Target, a bacterial RelE/ParE family toxin of a type II toxin-antitoxin system: MPFEIILAPEANADLRGIRAFHRAEILGAIDSHLQYAPTNLSRSRIKRLRLIDSPAYRLRVGDYRVYYDVNDDAQTVNILRVIHKGDSARYLGEAGGDA

Starting nanobody, the first reference: QVQLVESGGGLVQAGGSLRLSCAASGRTLSTYWIGWFRQAQGKEREFVATILLAFGDTYYTNSVKGRFTISRDDATNTVYLQMNSLKPEDTAIYYCAARRLLSAKGADEEGGYNYWGQGTQVTVSS

In silico complex, binder last:
Amino acid sequence: MPFEIILAPEANADLRGIRAFHRAEILGAIDSHLQYAPTNLSRSRIKRLRLIDSPAYRLRVGDYRVYYDVNDDAQTVNILRVIHKGDSARYLGEAGGDA
Amino acid sequence: QVQLVESGGGLVQAGGSLRLSCAASGRTLSTYWIGWFRQAQGKEREFVATILLAFGDTYYTNSVKGRFTISRDDATNTVYLQMNSLKPEDTAIYYCAARRLLSAKGADEEGGYNYWGQGTQVTVSS
């Protein structure tokens, strides 16, 4: 049974600011990897982030990182942010606490 | 589950206009493409137009470009197809459909659409 994908407002804005070619790649990866098995960890593609409560997961798509939470009971994937790799450490620092 | 209900079909003279509505219910559809397909008597169902609700991206089949406009009302979860300069060859049953994949690839292909309405008849007379 597929998961329902939900874009948080911030993720929507992130994607609008990304060039069309890269946005298409990211949306395709969300379709391919998060619809049925959003918690299926892979070597480098899907990673569990255990140091913070949210986001709990990251999907890597080229130079971009898709940060998301999964609710198994609701069968939903909540896409919280889509961040370029150069900004990921700053985002995760802020998400893990008050920076 | 997603339920789709079309309305706004009818009989109109060539050169006239109609606006079709597709009311969607059952789930948040912001990550869905909502599209219109049509099937004329004796023909295969064909793509007309589609919109990705989250971003407002649209695609149209060539024969309707400049005449048809697909749009959305975020407040009511409703998608509209404004059909202007109607021709007899636009006569068909028009179906609203919802596609759960986010990628634009295949958004013009009926096989990628997971949910379908019952259809509304549009008849354009000479």
């Amino acid at each position: 049974m597929p998961f329902e994908i939900i874009l948080a407002p911030e993720a929507n804005a992130d994607l609008r600011g990304i060039r069309a070619f890269h946005r298409a790649e990211i949306l395709g990866a969300i379709d391919s990897h998060l619809q049925y098995a959003p918690t299926n960890l892979s070597r480098s593609r899907i990673k569990r982030l255990r140091l913070i409560d949210s986001p709990a997961y990251r999907l890597r798509v080229g130079d971009y990182r898709v940060y998301y939470d999964v609710n198994d009971d609701a069968q939903t994937v909540n896409i919280l942010r889509v961040i370029h790799k150069g900004d990921s450490a700053r985002y995760l620092g802020e998400a893990g606490g008050d920076a | 589950q997603v339920q789709l209900v079309e309305s706004g079909g009818g009989l109109v003279q060539a050169g006239g206009s109609l606006r079709l509505s597709c009311a969607a219910s059952g789930r948040t559809l912001s990550t869905y493409w909502i599209g219109w397909f049509r099937q004329a008597q004796g023909k295969e169902r064909e793509f007309v137009a589609t919109i990705l609700l989250a971003f407002g991206d649209t695609y149209y089949t060539n024969s309707v470009k400049g005449r048809f406009t697909i749009s959305r009302d975020d407040a009511t979860n409703t998608v509209y197809l404004q059909m202007n300069s109607l021709k007899p060859e636009d006569t068909a049953i028009y179906y609203c459909a919802a596609r759960r994949l986010l990628s634009a690839k295949g958004a013009d292909e009926e096989g990628g659409y997971n949910y379908w309405g019952q259809g509304t008849q549009v008849t354009v007379s000479s």

The site on the target combines a strand, E4 to L7, with helical residues including L15, R16, R23, L27, I30 and D31. Numbering is sequential along each chain and follows no antibody scheme. Every structure and effect here comes from computational prediction rather than measurement. Each mutant is made from and compared with the reference, the best design so far, and all changes are in the binder.

The first mutant is L102R, in CDR3. The leucine lies against target L27 and I30, and its backbone hydrogen-bonds to target D31. The modelled interface deteriorates sharply. The binder cannot be placed reliably, probably because a long, charged side chain suits this hydrophobic patch poorly.

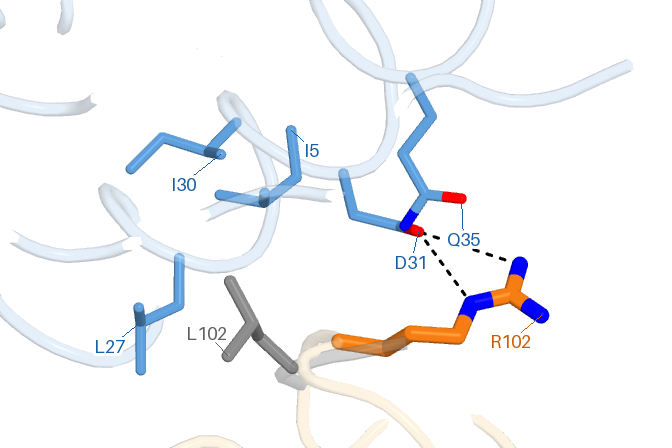
L102R beside target L27, I30 and D31, with the old side chain gray, the new one orange and target residues blue. In every panel, a dashed line is a polar contact in that particular model; the discussion ignores those that don't recur across predictions.

R100N and L101H come together in CDR3. R100 forms a salt bridge with target E4, touches P2 and hydrogen-bonds to Q35 and the F3 backbone, while binder L101 rests on target D31. The modelled interface deteriorates. N100 only grazes target Q35, H101 only grazes target D31 and Q35, and binder Y32 loses target E4. Losing the arginine's reach and charge is a plausible cause, though the changes are not separated.

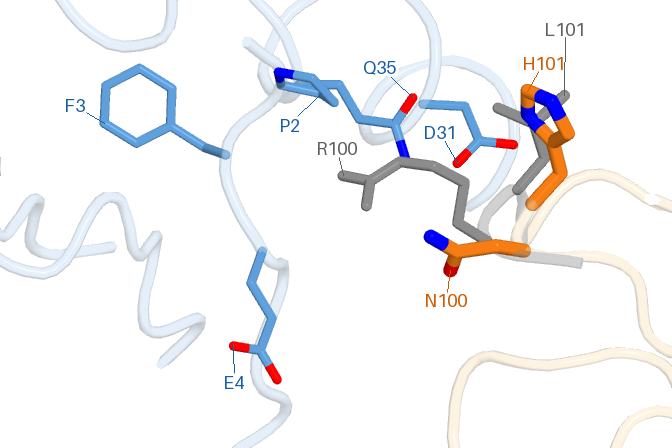
R100N and L101H with target P2, F3, E4, D31 and Q35.

T31R replaces a CDR1 threonine that hydrogen-bonds to the backbone of target I5 and contacts L7. With arginine, the modelled interface deteriorates. No dependable binding geometry emerges; the side chain may be too bulky so close to the target strand.

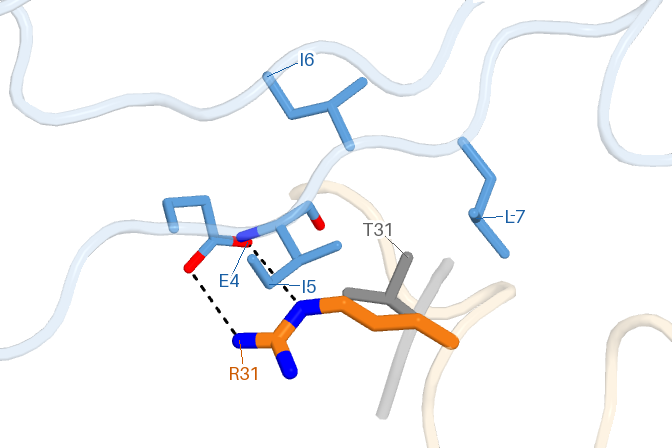
T31R along target E4, I5, I6 and L7.

R27F changes a CDR1 arginine that lies against target E4 and forms a salt bridge with it. The modelled interface holds about level, and the reference stays. F27 finds no lasting partner, and binder L102 loses target I30. This salt bridge seems dispensable, perhaps because binder R100 also pairs with target E4.

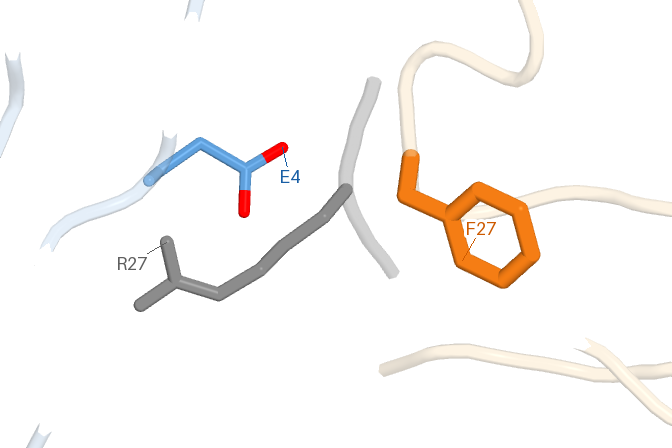
R27F and target E4.

Next come L102V and S103G. Both original residues hydrogen-bond through their backbones to target D31, and the leucine also covers target L27 and I30. A large deterioration of the modelled interface follows, leaving the binder's position uncertain. Valine has less reach and glycine may loosen the loop, so either could be responsible.

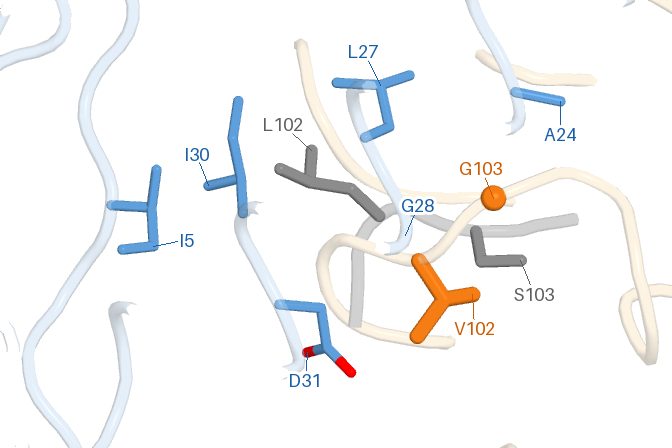
L102V and S103G near target L27, G28, I30 and D31.

F55Y adds a hydroxyl to a CDR2 ring that sits among target L7, L15, R16 and L27. The modelled interface deteriorates. The prediction is too uncertain to give new contacts, but a polar group may be costly to bury among these leucines.

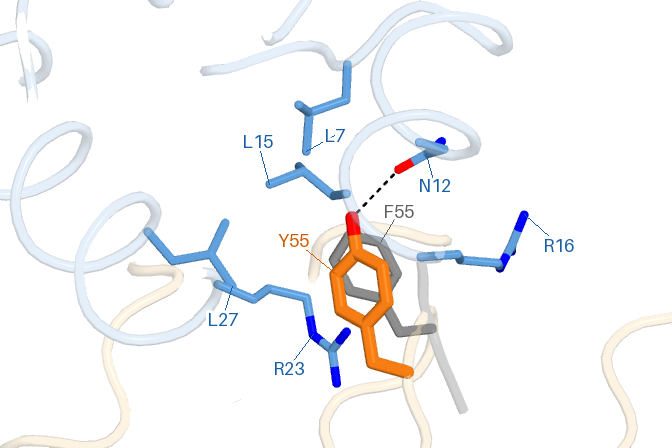
F55Y among target L7, L15, R16 and L27.

S103L is paired with A107F in CDR3. The S103 backbone bonds to target D31, whereas binder A107 has no regular target contact. Here the modelled interface deteriorates severely, and no trustworthy arrangement is found. Two larger side chains might crowd or reshape the loop.

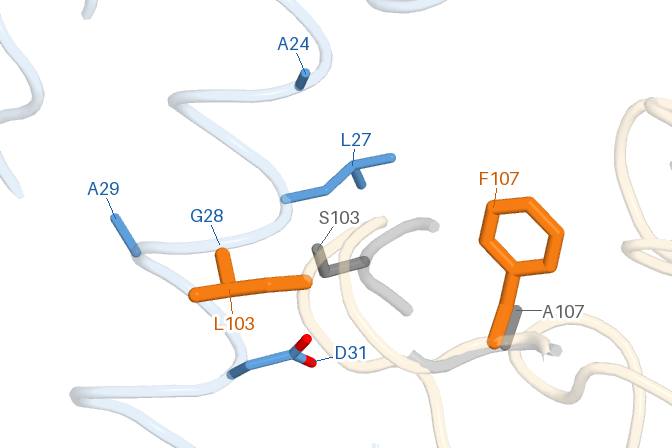
S103L and A107F, laid onto the reference pose, near target A24, L27, G28 and D31.

T31V swaps the threonine hydroxyl for a methyl, at the position that bonds to the target I5 backbone and touches L7. The modelled interface improves greatly, and this mutant becomes the reference. V31 itself keeps no steady hold on the target. Instead, binder Y32 leaves target E4 for the I5 backbone, binder S30 touches and hydrogen-bonds to target E4, and binder R72 is no longer near the like charge of target R16. The gain seems indirect, with CDR1 settling better along the strand.

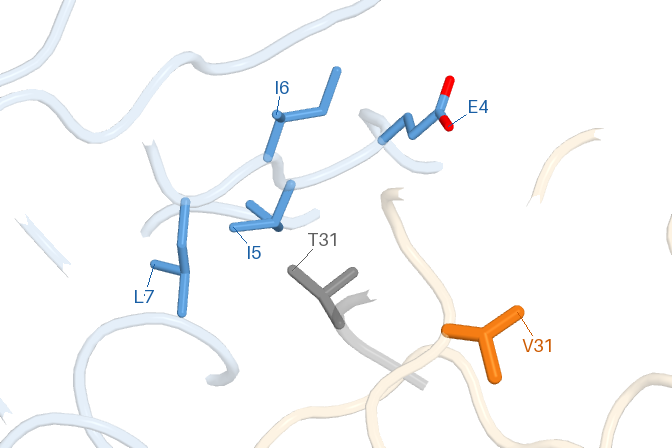
T31V along target E4, I5, I6 and L7.

The next mutant carries L52F and L102E. L52 in CDR2 brushes target L27, and binder L102 now contacts target L7 as well as L27 and I30. The modelled interface deteriorates steeply, with no reliable placement. A carboxylate on the hydrophobic patch is the likely problem, although F52 may contribute.

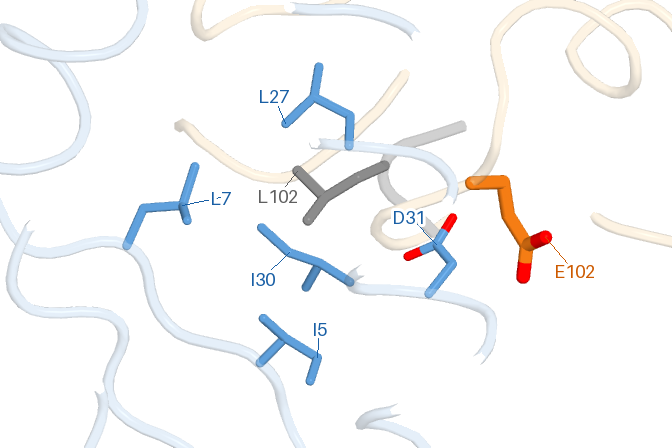
L102E, laid onto the reference pose, with target L7, L27, I30 and D31.

E109R and G112S alter two CDR3 residues that have no persistent contact with the target. The modelled interface improves, and both changes enter the reference. Neither new residue engages the target consistently, so the contacts do not explain the gain.

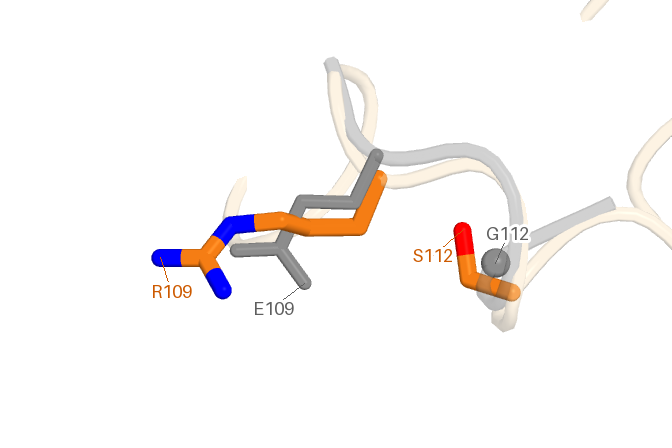
E109R and G112S, with no target residue close enough to draw.

L101S and L102V shorten adjacent leucines, the first resting on target D31 and the second on target L7, L27 and I30. The result is a large deterioration of the modelled interface. S101 hydrogen-bonds to target D31, and V102 touches target I5, L27, I30 and D31 but misses L7. Binder S103 trades its backbone bond to target D31 for simple contact, and binder L29 reaches target I6. The new contacts apparently cannot replace the fit of the leucines and that backbone bond.

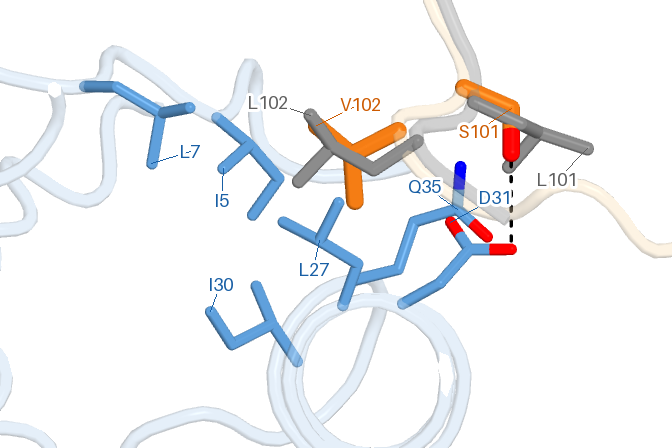
L101S and L102V with target I5, L7, L27, I30 and D31.

L101Y and L102Q change the same pair, which again start against target D31 and the L7, L27 and I30 patch. The modelled interface deteriorates heavily, and the binding geometry is unresolved. Glutamine is probably too polar for the patch, though the tyrosine's share is unknown.

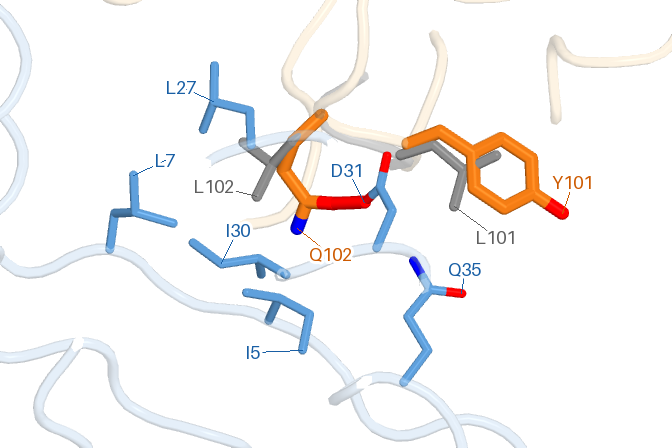
L101Y and L102Q with target L7, L27, I30, D31 and Q35.

Y32H in CDR1 comes with D57E in CDR2. Y32 lies against target I5 and L7 and hydrogen-bonds to both backbones, while D57 only just reaches target R23. The modelled interface improves, and the reference takes both changes. H32 keeps the bond to target I5, E57 forms a salt bridge with target R23, and binder L29 settles on target I6. Glutamate's extra methylene plausibly brings the charges together, but neither change is tested alone.

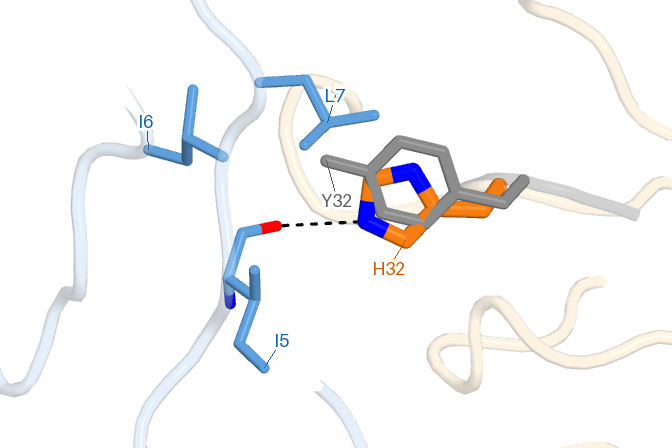
Y32H beside target I5, I6 and L7.

F55L replaces the ring that now contacts target L7, N12, L15, R16, R23 and L27. The modelled interface is essentially unchanged, so the reference keeps F55. Leucine retains target L15, R16 and R23, which suggests that a smaller hydrophobic side chain can be enough here.

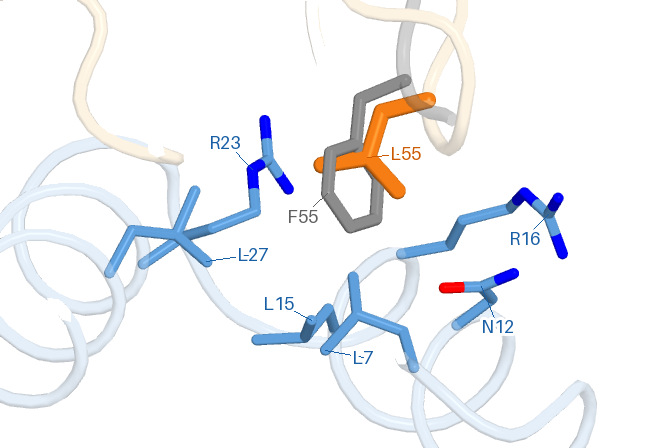
F55L among target L7, N12, L15, R16, R23 and L27.

H32V is combined with L102Y. H32 bonds to the target I5 backbone, and binder L102 covers target L7, L27 and I30. With this pair the modelled interface deteriorates. V32 has no stable contact. Y102 touches and hydrogen-bonds to target I5 and keeps L7, L27 and the D31 bond, but loses I30. The salt bridge from binder R100 to target E4 also goes, so the larger ring may be shifting CDR3.

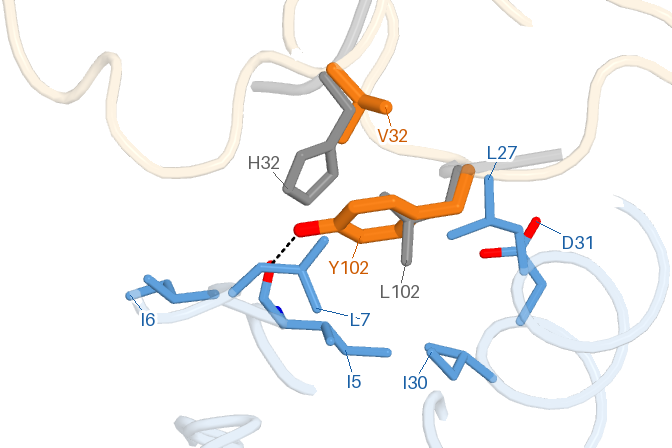
H32V and L102Y with target I5, L7, L27, I30 and D31.

Another mutant joins L29N to L102Y, replacing the CDR1 leucine on target I6 and the CDR3 leucine on target L7, L27 and I30. The modelled interface deteriorates sharply. N29 hardly reaches target I6, and Y102 again gains target I5 at the expense of I30, while binder R100 loses its salt bridge. That repeated loss points toward the tyrosine, and weaker hydrophobic contact with target I6 may add to the cost.

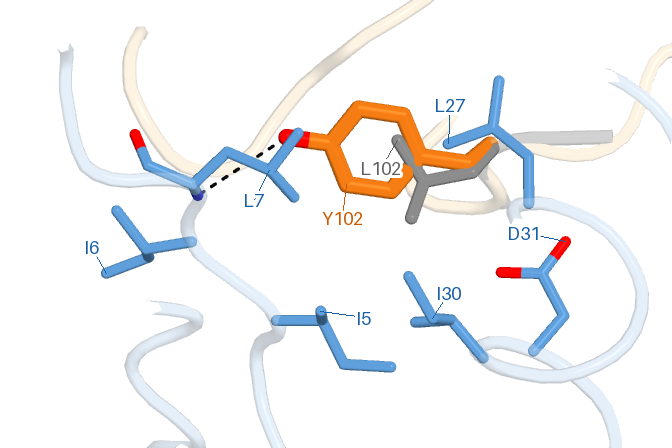
L102Y with target I5, L7, L27, I30 and D31.

H32Y and A54S change the histidine bonded to the target I5 backbone and a CDR2 alanine whose backbone bonds to target R16. The modelled interface deteriorates. Y32 bonds to the target I5 and L7 backbones, and S54 adds a bond to target N12. However, binder L29 loses target I6 and binder E57 loses its salt bridge, losses that seem to outweigh the added hydrogen bonds.

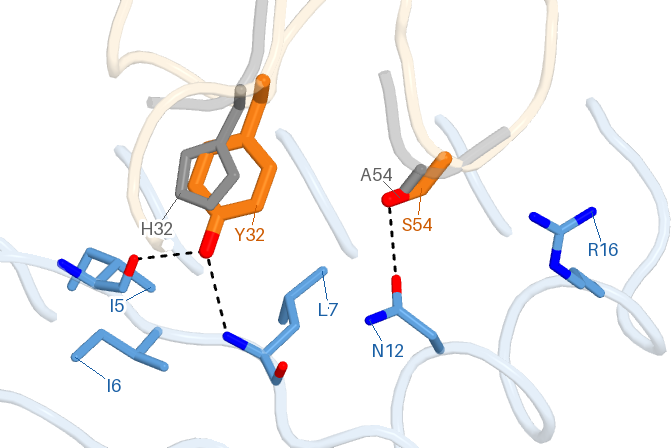
H32Y and A54S with target I5, I6, L7, N12 and R16.

F55E puts an acid in place of the ring that contacts target L7, L15 and L27 as well as N12, R16 and R23. The modelled interface deteriorates greatly. E55 touches only the two arginines and pairs with target R23, while binder E57 loses that salt bridge. Hydrophobic contact is apparently given up merely to move an existing charge pair.

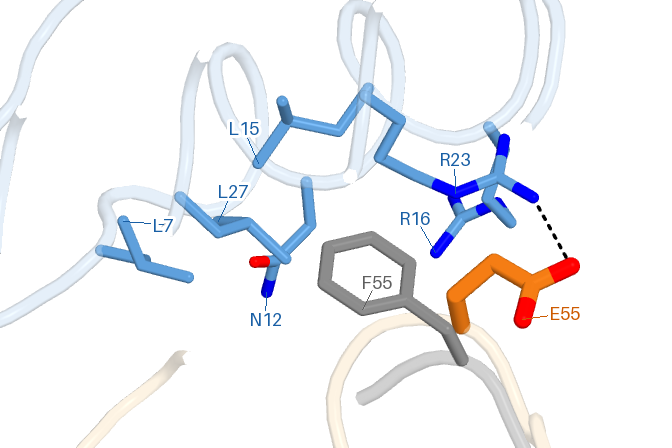
F55E among target L7, L15, R16, R23 and L27.

H32V and L52V replace the histidine bonded to target I5 and the leucine that skims target L27. Deterioration of the modelled interface is large. Neither valine holds a target contact, and binder F55 loses target L7 and L27, although binder L102 gains contact with target I5 and D31. One or both original residues may help to position F55.

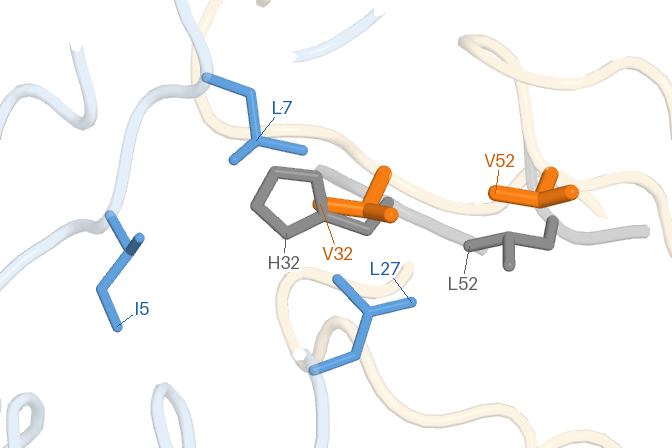
H32V and L52V near target I5, L7 and L27.

The best design is the last reference, carrying T31V, Y32H, D57E, E109R and G112S. Its modelled interface is confidently predicted and greatly improved over the start.

Final sequence: QVQLVESGGGLVQAGGSLRLSCAASGRTLSVHWIGWFRQAQGKEREFVATILLAFGETYYTNSVKGRFTISRDDATNTVYLQMNSLKPEDTAIYYCAARRLLSAKGADREGSYNYWGQGTQVTVSS

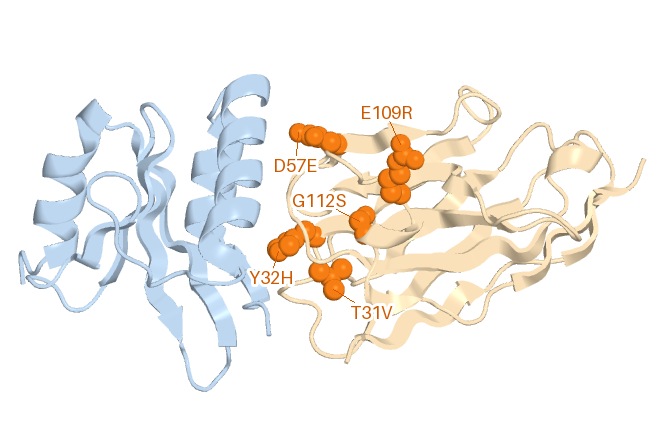
The final complex, with the target pale blue, the binder pale orange and side chains that differ from the start as orange spheres.

The predictions favor two hydrophobic anchors on the binder. Position 102 suits leucine, against target L7, L27 and I30; every mutant with a charged, polar, shorter or aromatic residue there does worse, though only arginine is tested alone. Position 55 takes phenylalanine or leucine near target L15, R16 and R23, while tyrosine and glutamate are disfavored.

Around these anchors, the favored binder keeps backbone hydrogen bonds from 102 and 103 to target D31 and from 54 to target R16. It pairs R100 with target E4 and E57 with target R23. Along the strand, it sets L29 on target I6, S30 at target E4 and H32 at the target I5 backbone, with valine preferred to threonine or arginine at binder position 31. R109 and S112 are favored as a pair, for no evident reason at the interface. The predictions argue against giving up hydrophobic fit to gain an extra polar contact.